# Tuning an antibody against a Bastillevirus tail assembly chaperone

The target was a tail assembly chaperone from Bastillevirus, or possibly one domain of it: MATNDEIILKLQKKIEDKEHNLSILKAGRVPTKTNCMFPWDGTTYNFNALSVGDLKLLKLRLHSLVLASEDLDMQDFFDIEIGGFPISRWICDLDIKIDEKQVLVEQKKLNEMKAQLDKMLSEDKKTELKLKEMAAWLE

The starting binder was an antibody Fv: VH: EVQLVESGPSLVKPSQTLSLTCSVTGDSITNNHWNWIRKFPGNKLEFMGYISKKGGTYYKPSLKSRISITRDTSKNQYFLQLNSVTAEDTATYYCARSVRPGDSFFRTMDYWGQGTSVTVSS VL: DIQMTQTTSSLSASLGDGITISCRASQDIYNAVNWYQQKPDGTVKLLIYYLNKLYSGVPSRFSGSGSGTDYSLTISNLEQEDIATYFCQQAVKLPWTFGGGTKLEIK

Backbone model:
Amino acid sequence: MATNDEIILKLQKKIEDKEHNLSILKAGRVPTKTNCMFPWDGTTYNFNALSVGDLKLLKLRLHSLVLASEDLDMQDFFDIEIGGFPISRWICDLDIKIDEKQVLVEQKKLNEMKAQLDKMLSEDKKTELKLKEMAAWLE
Amino acid sequence: EVQLVESGPSLVKPSQTLSLTCSVTGDSITNNHWNWIRKFPGNKLEFMGYISKKGGTYYKPSLKSRISITRDTSKNQYFLQLNSVTAEDTATYYCARSVRPGDSFFRTMDYWGQGTSVTVSS
Amino acid sequence: DIQMTQTTSSLSASLGDGITISCRASQDIYNAVNWYQQKPDGTVKLLIYYLNKLYSGVPSRFSGSGSGTDYSLTISNLEQEDIATYFCQQAVKLPWTFGGGTKLEIK
């Protein structure tokens, strides 16, 4: 059975870990190098409009193509141009946009964890103040 | 645990063929890509080529006329053959595995052998 | 071929310090940079792949950054075991190419 102090320490550690991981995501943020309008398979994927989930699904499809290109010994696959940019640049921009949208998701989670910690610390402080008040009138 | 061990002669005469073996344990050479890299005196690293999980090869263009990379899947070994060597081929030769870690589109060399020193001299 | 340049061939630093090793590509490599450590005994280990991803088992005091043609490896809280030569490598276009290496010494 975890005590209140043990729960607070666990939450503080989780907050520290998430802050570290978020800083790594933010450090990888760079401007995109394409127009982020990827023409593929008869449609155009707007990296700015798509959800992080949709971008990750697109990444899975492109990753499958990379694997297929190796099976066919296509050594120049990353140099193939689509919509005026090489595939390597589209991939880089896709990863940039996934990270950008993931930063927003992770920041929201971090803010919720910090709010929970503040609530727990405030309740602990209230209990301490009540005990100090009781001790003072017993004297 | 994946391990790669290079073996072969430490001294080769000019104009001869350098032949090296990489013995792999902890993974099958029919998985992933298998590379040869060398380090010259002065610490310059050069990627030489690879053999793929399906046996296809890539060779650095400047070496293509003299290099061959082959494998023996039953022994879990792959080989480097470099023809017509000169003193400029004196280097430490490494074998290395390359993989795509996580969801990366790009390969990296995650396990390297210890290297074998080869001197080309008369 | 894409040229990778590490202009600093050696660095000397004290235990507990932070250092940054620079790497420049002759053209955009779209964040596809890997970093390797070679210990004095010759052992080569992968540290960082694809710009800033830590390989399994690598301490969090290693980090990578950069974009376009300019990339960096940062090592914080230097330890004795960090004595090594560090190489960047581009992974976007064959043949893969390496920087000239930066040797780190701890004084």

Numbering is sequential along each chain. H: and L: mark heavy- and light-chain residues, and unprefixed residues belong to the target. All structures and binding effects here were computed, not measured.

The site was largely helical. CDR-H3 lay over a hydrophobic patch of L62, V66, F78 and I91, flanked by K59 and E70. CDR-H2 reached D71 and Q75, while the light chain met K33, D79 and the stretch from S88 to D95. Each variant was built on the best design so far, called the template, and compared with it.

## 1. H:H33→F and H:F106→Y

H:H33, in CDR-H1, only grazed E70. H:F106, in CDR-H3, rested against F78 and I91.

This variant was predicted to bind more strongly and became the template. H:F33 settled against E70, while H:Y106 kept F78, gave up I91 and hydrogen-bonded to S88. Tyrosine plausibly suited the border between a greasy patch and a polar residue, though either mutation could have supplied the gain.

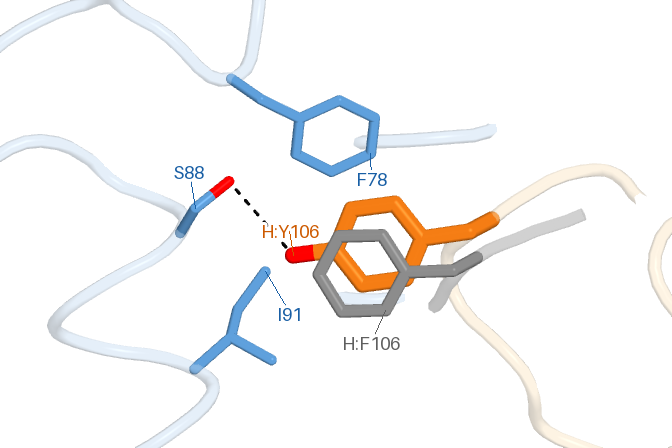
H:F106→Y near F78, S88 and I91, with the old side chain gray, the new one orange and target residues blue. Here and below, any dashes link polar atoms that lie close in one sampled model; the text counts only contacts that most of the models share.

## 2. H:Y50→D and H:Y106→P

H:Y50, in CDR-H2, brushed Q75. H:Y106 held F78 and S88.

The computed result was a loss in affinity. Neither new residue kept a steady contact, and neighboring H:D103 and H:F105 lost their hold on K59. Proline lacks tyrosine's reach and constrains the backbone, so it may have unsettled the loop, although H:D50 could share the blame.

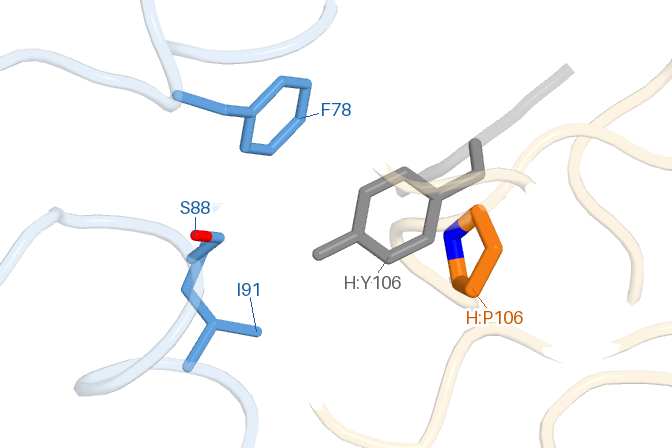
H:Y106→P beside F78, S88 and I91.

## 3. H:D103→E and L:V92→I

H:D103, in CDR-H3, formed a salt bridge with K59. L:V92, in CDR-L3, lightly touched F78 and S88.

Under these mutations, predicted binding was essentially unaffected, so the template stayed. H:E103 lost the bridge despite keeping its charge, and merely skimmed L60 and H63. L:I92 remained as peripheral as valine. The bridge apparently contributed little, or small gains elsewhere offset it.

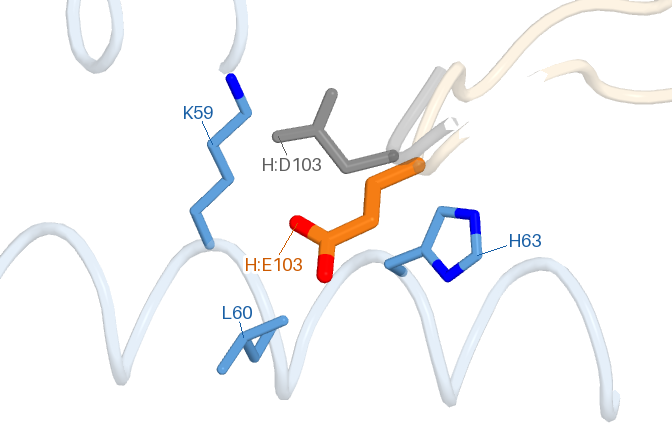
H:D103→E with K59, L60 and H63.

## 4. H:F33→L and H:D103→N

H:F33 leaned on E70, and H:D103 paired with K59.

The modelled outcome for binding was no real change. H:L33 only grazed E70, and the uncharged H:N103 kept just a faint contact with H63. Neither the ring nor the salt bridge seemed essential.

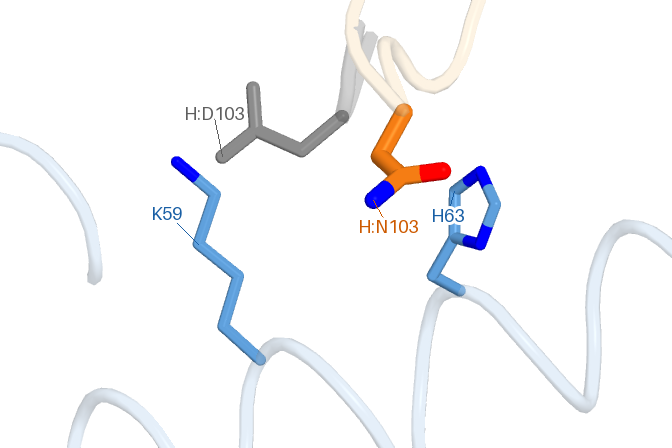
H:D103→N next to K59 and H63.

## 5. H:Y106→E and L:D28→Q

H:Y106 engaged F78 and S88. L:D28, in CDR-L1, formed salt bridges with K33 and R89.

Relative to the template, this pair greatly weakened the predicted association. H:E106 found no stable partner, L:Q28 barely reached K33, and the antibody shifted, taking H:F105 off F78. A carboxylate beside the hydrophobic patch was probably costly, and neutralizing L:D28 may have added to the damage.

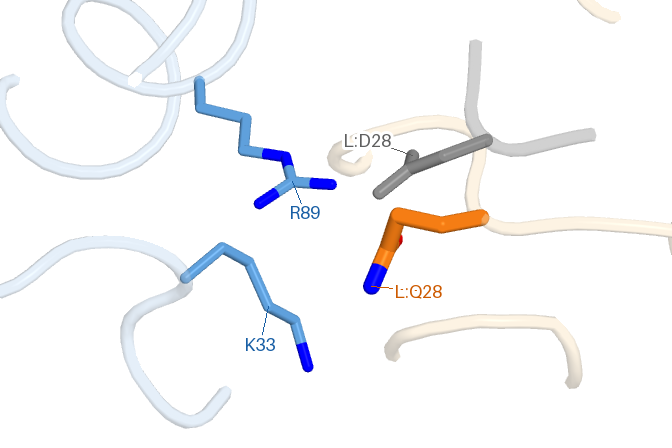
L:D28→Q with K33 and R89.

## 6. L:Y30→Q and L:N31→M

In CDR-L1, L:Y30 lay along P86, S88 and R89, and L:N31 touched C92.

The variant probably bound about as strongly as the template. L:Q30 kept S88 and R89 and traded P86 for C92, while L:M31 spanned V30, C92 and I96. However, L:K93 lost its salt bridge to D79, so gains and losses may have cancelled.

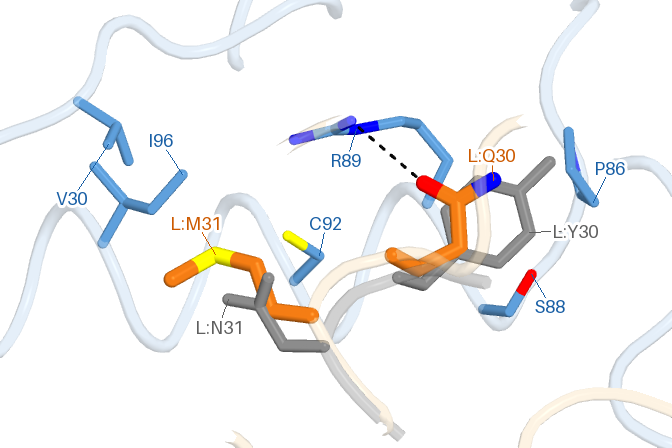
L:Y30→Q and L:N31→M among V30, P86, S88, R89, C92 and I96.

## 7. H:F33→R and H:R100→L

Both original residues contacted E70, with H:R100 of CDR-H3 also forming a salt bridge to it.

The prediction was no real difference in affinity. H:R33 took over the bridge, and H:L100 lay against E70. The charged and nonpolar roles had effectively swapped, which may explain the even result.

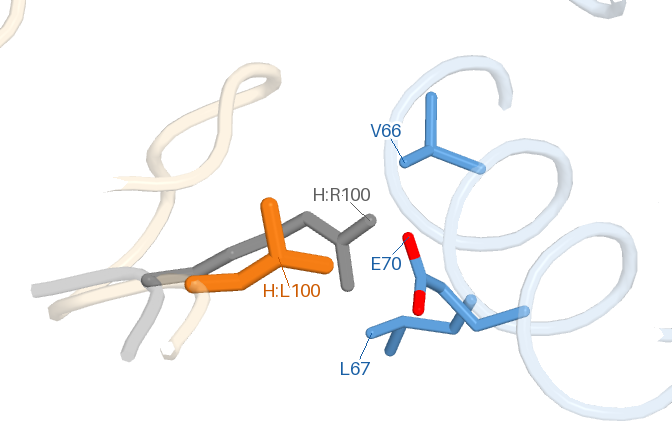
H:R100→L near V66, L67 and E70.

## 8. H:Y106→S and L:Y50→F

H:Y106 contacted F78 and S88. L:Y50, in CDR-L2, rested against D95 and hydrogen-bonded to it.

With these mutations, modelled binding was far worse. H:S106 made no lasting contact, and L:F50, lacking the hydroxyl, met C92 instead of D95. H:F105 also lost F78, and H:R107 lost its salt bridge to E70. Serine was probably too small to support CDR-H3 against the patch, though the light-chain mutation may have contributed.

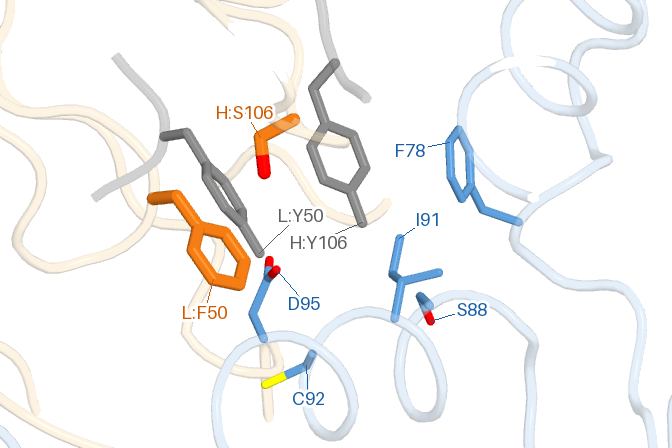
L:Y50→F and H:Y106→S with F78, S88, I91, C92 and D95.

## 9. H:G56→F and H:R100→L

H:G56, in CDR-H2, had no steady contact with the target. H:R100 paired with E70.

The computed outcome was an improvement, and this variant became the template. H:F56 lay against D73, while H:L100 lightly touched H63, V66, L67 and E70. H:K53 replaced H:K54 in the salt bridge to D71, and the H:T57 backbone hydrogen-bonded to Q75. Better seating of CDR-H2 was a plausible cause, but neither mutation was tried alone.

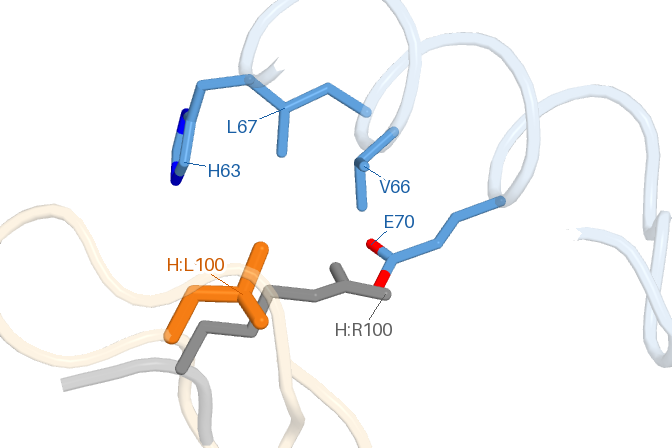
H:R100→L beside H63, V66, L67 and E70.

## 10. H:F105→V and H:Y106→I

H:F105 sat at the heart of the interface, among K59, L62, H63, V66, F78 and I91. H:Y106 adjoined F78 and S88.

Compared with the template, the pair left the predicted association about the same. H:V105 retained V66, F78 and I91, while H:I106 only brushed F78. Meanwhile, H:L100 closed in on H63 and L67, and L:V92 on F78. Aromatic rings thus seemed replaceable when branched hydrophobic residues and their neighbors still covered the patch.

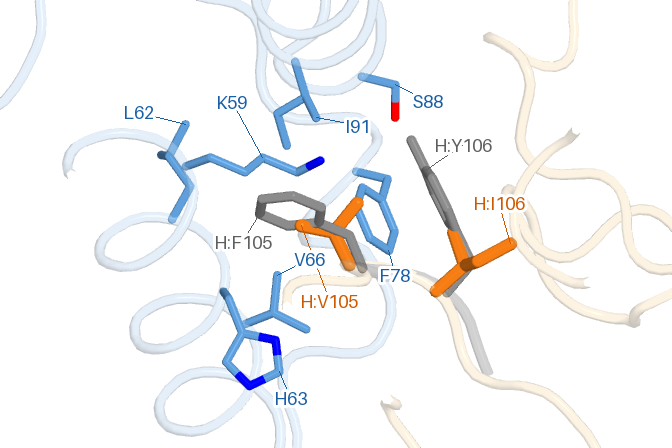
H:F105→V and H:Y106→I with K59, L62, H63, V66, F78, S88 and I91.

## 11. H:L100→F and H:F105→D

H:L100 skimmed the helix from H63 to E70, and H:F105 filled the hydrophobic patch.

This variant was predicted to bind much less strongly. H:F100 gained firmer contact with H63 and L67, but H:D105 only grazed K59 and H63. The antibody shifted and lost its salt bridges to K59 and D71. Since valine had been tolerated at H:105, the likely problem was a charge facing a surface that offered little to replace its surrounding water.

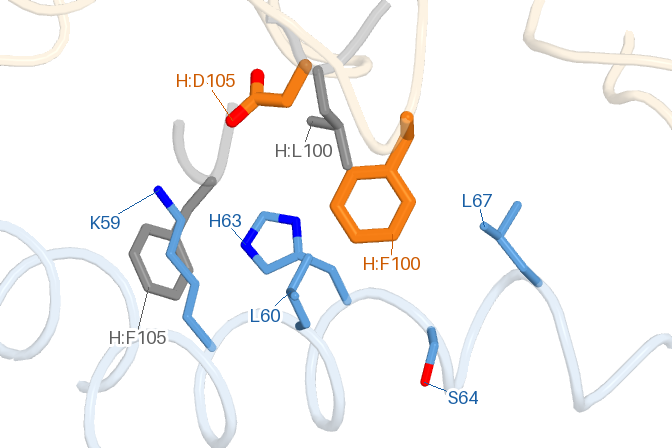
H:F105→D and H:L100→F near K59, L60, H63, S64 and L67, with the old binder laid onto the new pose.

## 12. H:Y58→F and L:Y50→H

H:Y58, in CDR-H2, rested on Q75. L:Y50 hydrogen-bonded to D95.

The model suggested no real difference in affinity. H:F58 kept Q75 without needing a hydroxyl, while L:H50 barely reached D95. That hydrogen bond appeared dispensable, which pointed toward H:Y106→S as the larger problem in variant 8.

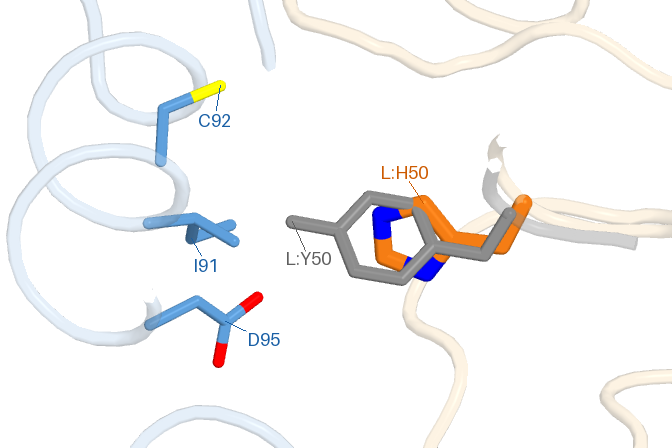
L:Y50→H next to I91, C92 and D95.

## 13. H:Y106→D and H:R107→K

H:Y106 held F78 and S88, and its CDR-H3 neighbor H:R107 formed a salt bridge with E70.

Under these mutations, predicted binding was far worse. The antibody could not be placed reliably, so its new contacts were unknown. The result echoed variant 5, suggesting that an acid at H:106 suited this surface poorly, but the lysine's share could not be separated.

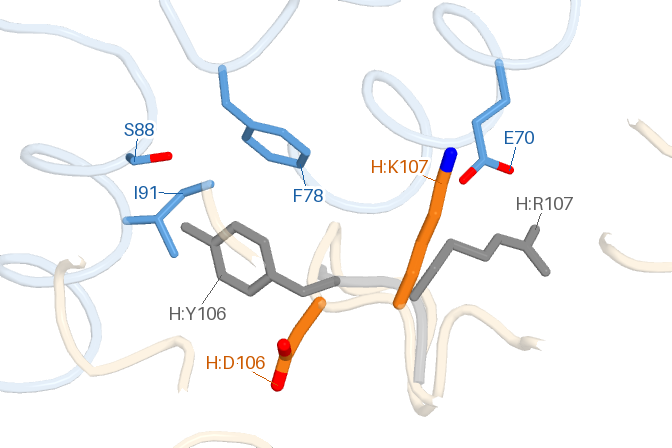
H:Y106→D and H:R107→K near E70, F78, S88 and I91, with the variant laid onto the template's pose.

## 14. H:K53→Y and H:F56→N

In CDR-H2, H:K53 formed a salt bridge with D71, and H:F56 lay against D73.

The expected outcome for binding was little change. H:Y53 nestled against D71 and hydrogen-bonded to both its side chain and its backbone, plausibly making up for the bridge. H:N56 still contacted D73, so a ring did not seem necessary there.

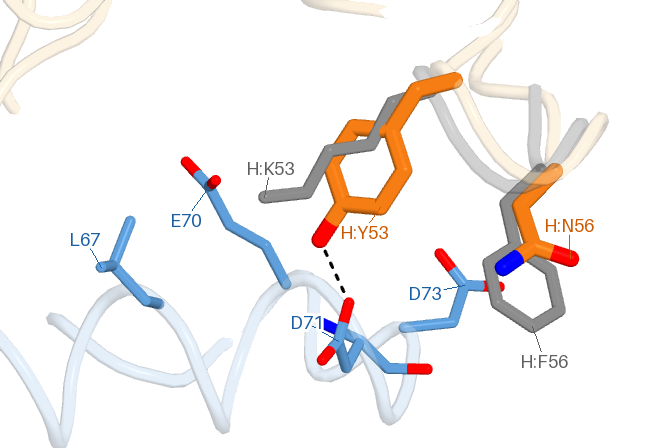
H:K53→Y and H:F56→N with L67, E70, D71 and D73.

## 15. H:K53→Y and L:V92→N

H:K53 paired with D71, while L:V92 brushed F78 and S88.

Relative to the template, these mutations did not appreciably alter the predicted association. H:Y53 made the same bonds to D71 as before, and L:N92 stayed peripheral. H:L100 drew closer to H63, V66 and L67, perhaps offsetting the loss of H:D103's contact with K59 and H:F105's with V66.

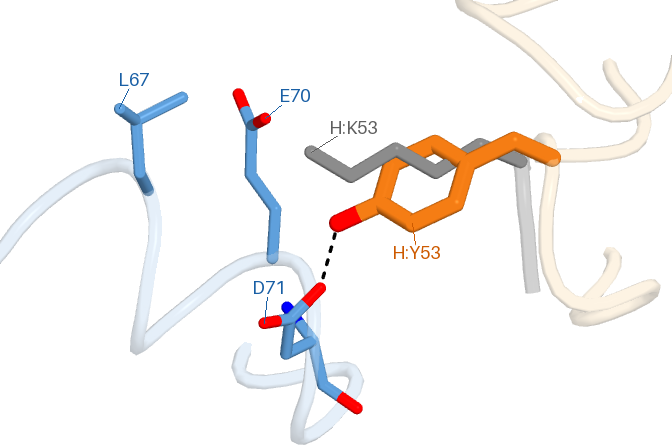
H:K53→Y beside L67, E70 and D71.

## The best design

Variant 9 was the best overall, carrying H:H33→F, H:G56→F, H:R100→L and H:F106→Y. It was predicted to bind far better than the starting antibody, with a confidently modelled interface.

Its sequence was: VH: EVQLVESGPSLVKPSQTLSLTCSVTGDSITNNFWNWIRKFPGNKLEFMGYISKKGFTYYKPSLKSRISITRDTSKNQYFLQLNSVTAEDTATYYCARSVLPGDSFYRTMDYWGQGTSVTVSS VL: DIQMTQTTSSLSASLGDGITISCRASQDIYNAVNWYQQKPDGTVKLLIYYLNKLYSGVPSRFSGSGSGTDYSLTISNLEQEDIATYFCQQAVKLPWTFGGGTKLEIK

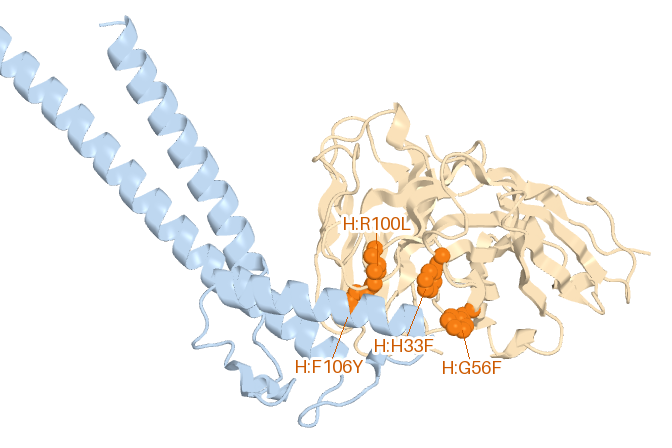
The final complex, with the target pale blue, the binder pale orange and the mutated side chains as orange spheres.

## What this target wants

Above all, the predictions favored hydrophobic cover for L62, V66, F78 and I91 from H:105 and H:106. The best design used phenylalanine and tyrosine, whose hydroxyl reached S88, but valine and isoleucine together did about as well. Every variant with an acid at either position, or serine or proline at H:106, fared worse. These are the substitutions to avoid, although each came with a second mutation.

Around that core, the predictions favored a lysine or hydrogen-bonding tyrosine at H:53 for D71, and a side chain at H:56 that reached D73, whether phenylalanine or asparagine. H:R107, facing E70, and the acidic L:D28, facing K33 and R89, are prudent to keep, though their individual worth was not established.

Other positions looked forgiving, including H:33, H:103, L:30, L:31 and L:92. Individual salt bridges and hydrogen bonds at the rim could often be lost or exchanged at little predicted cost, provided the hydrophobic center stayed covered.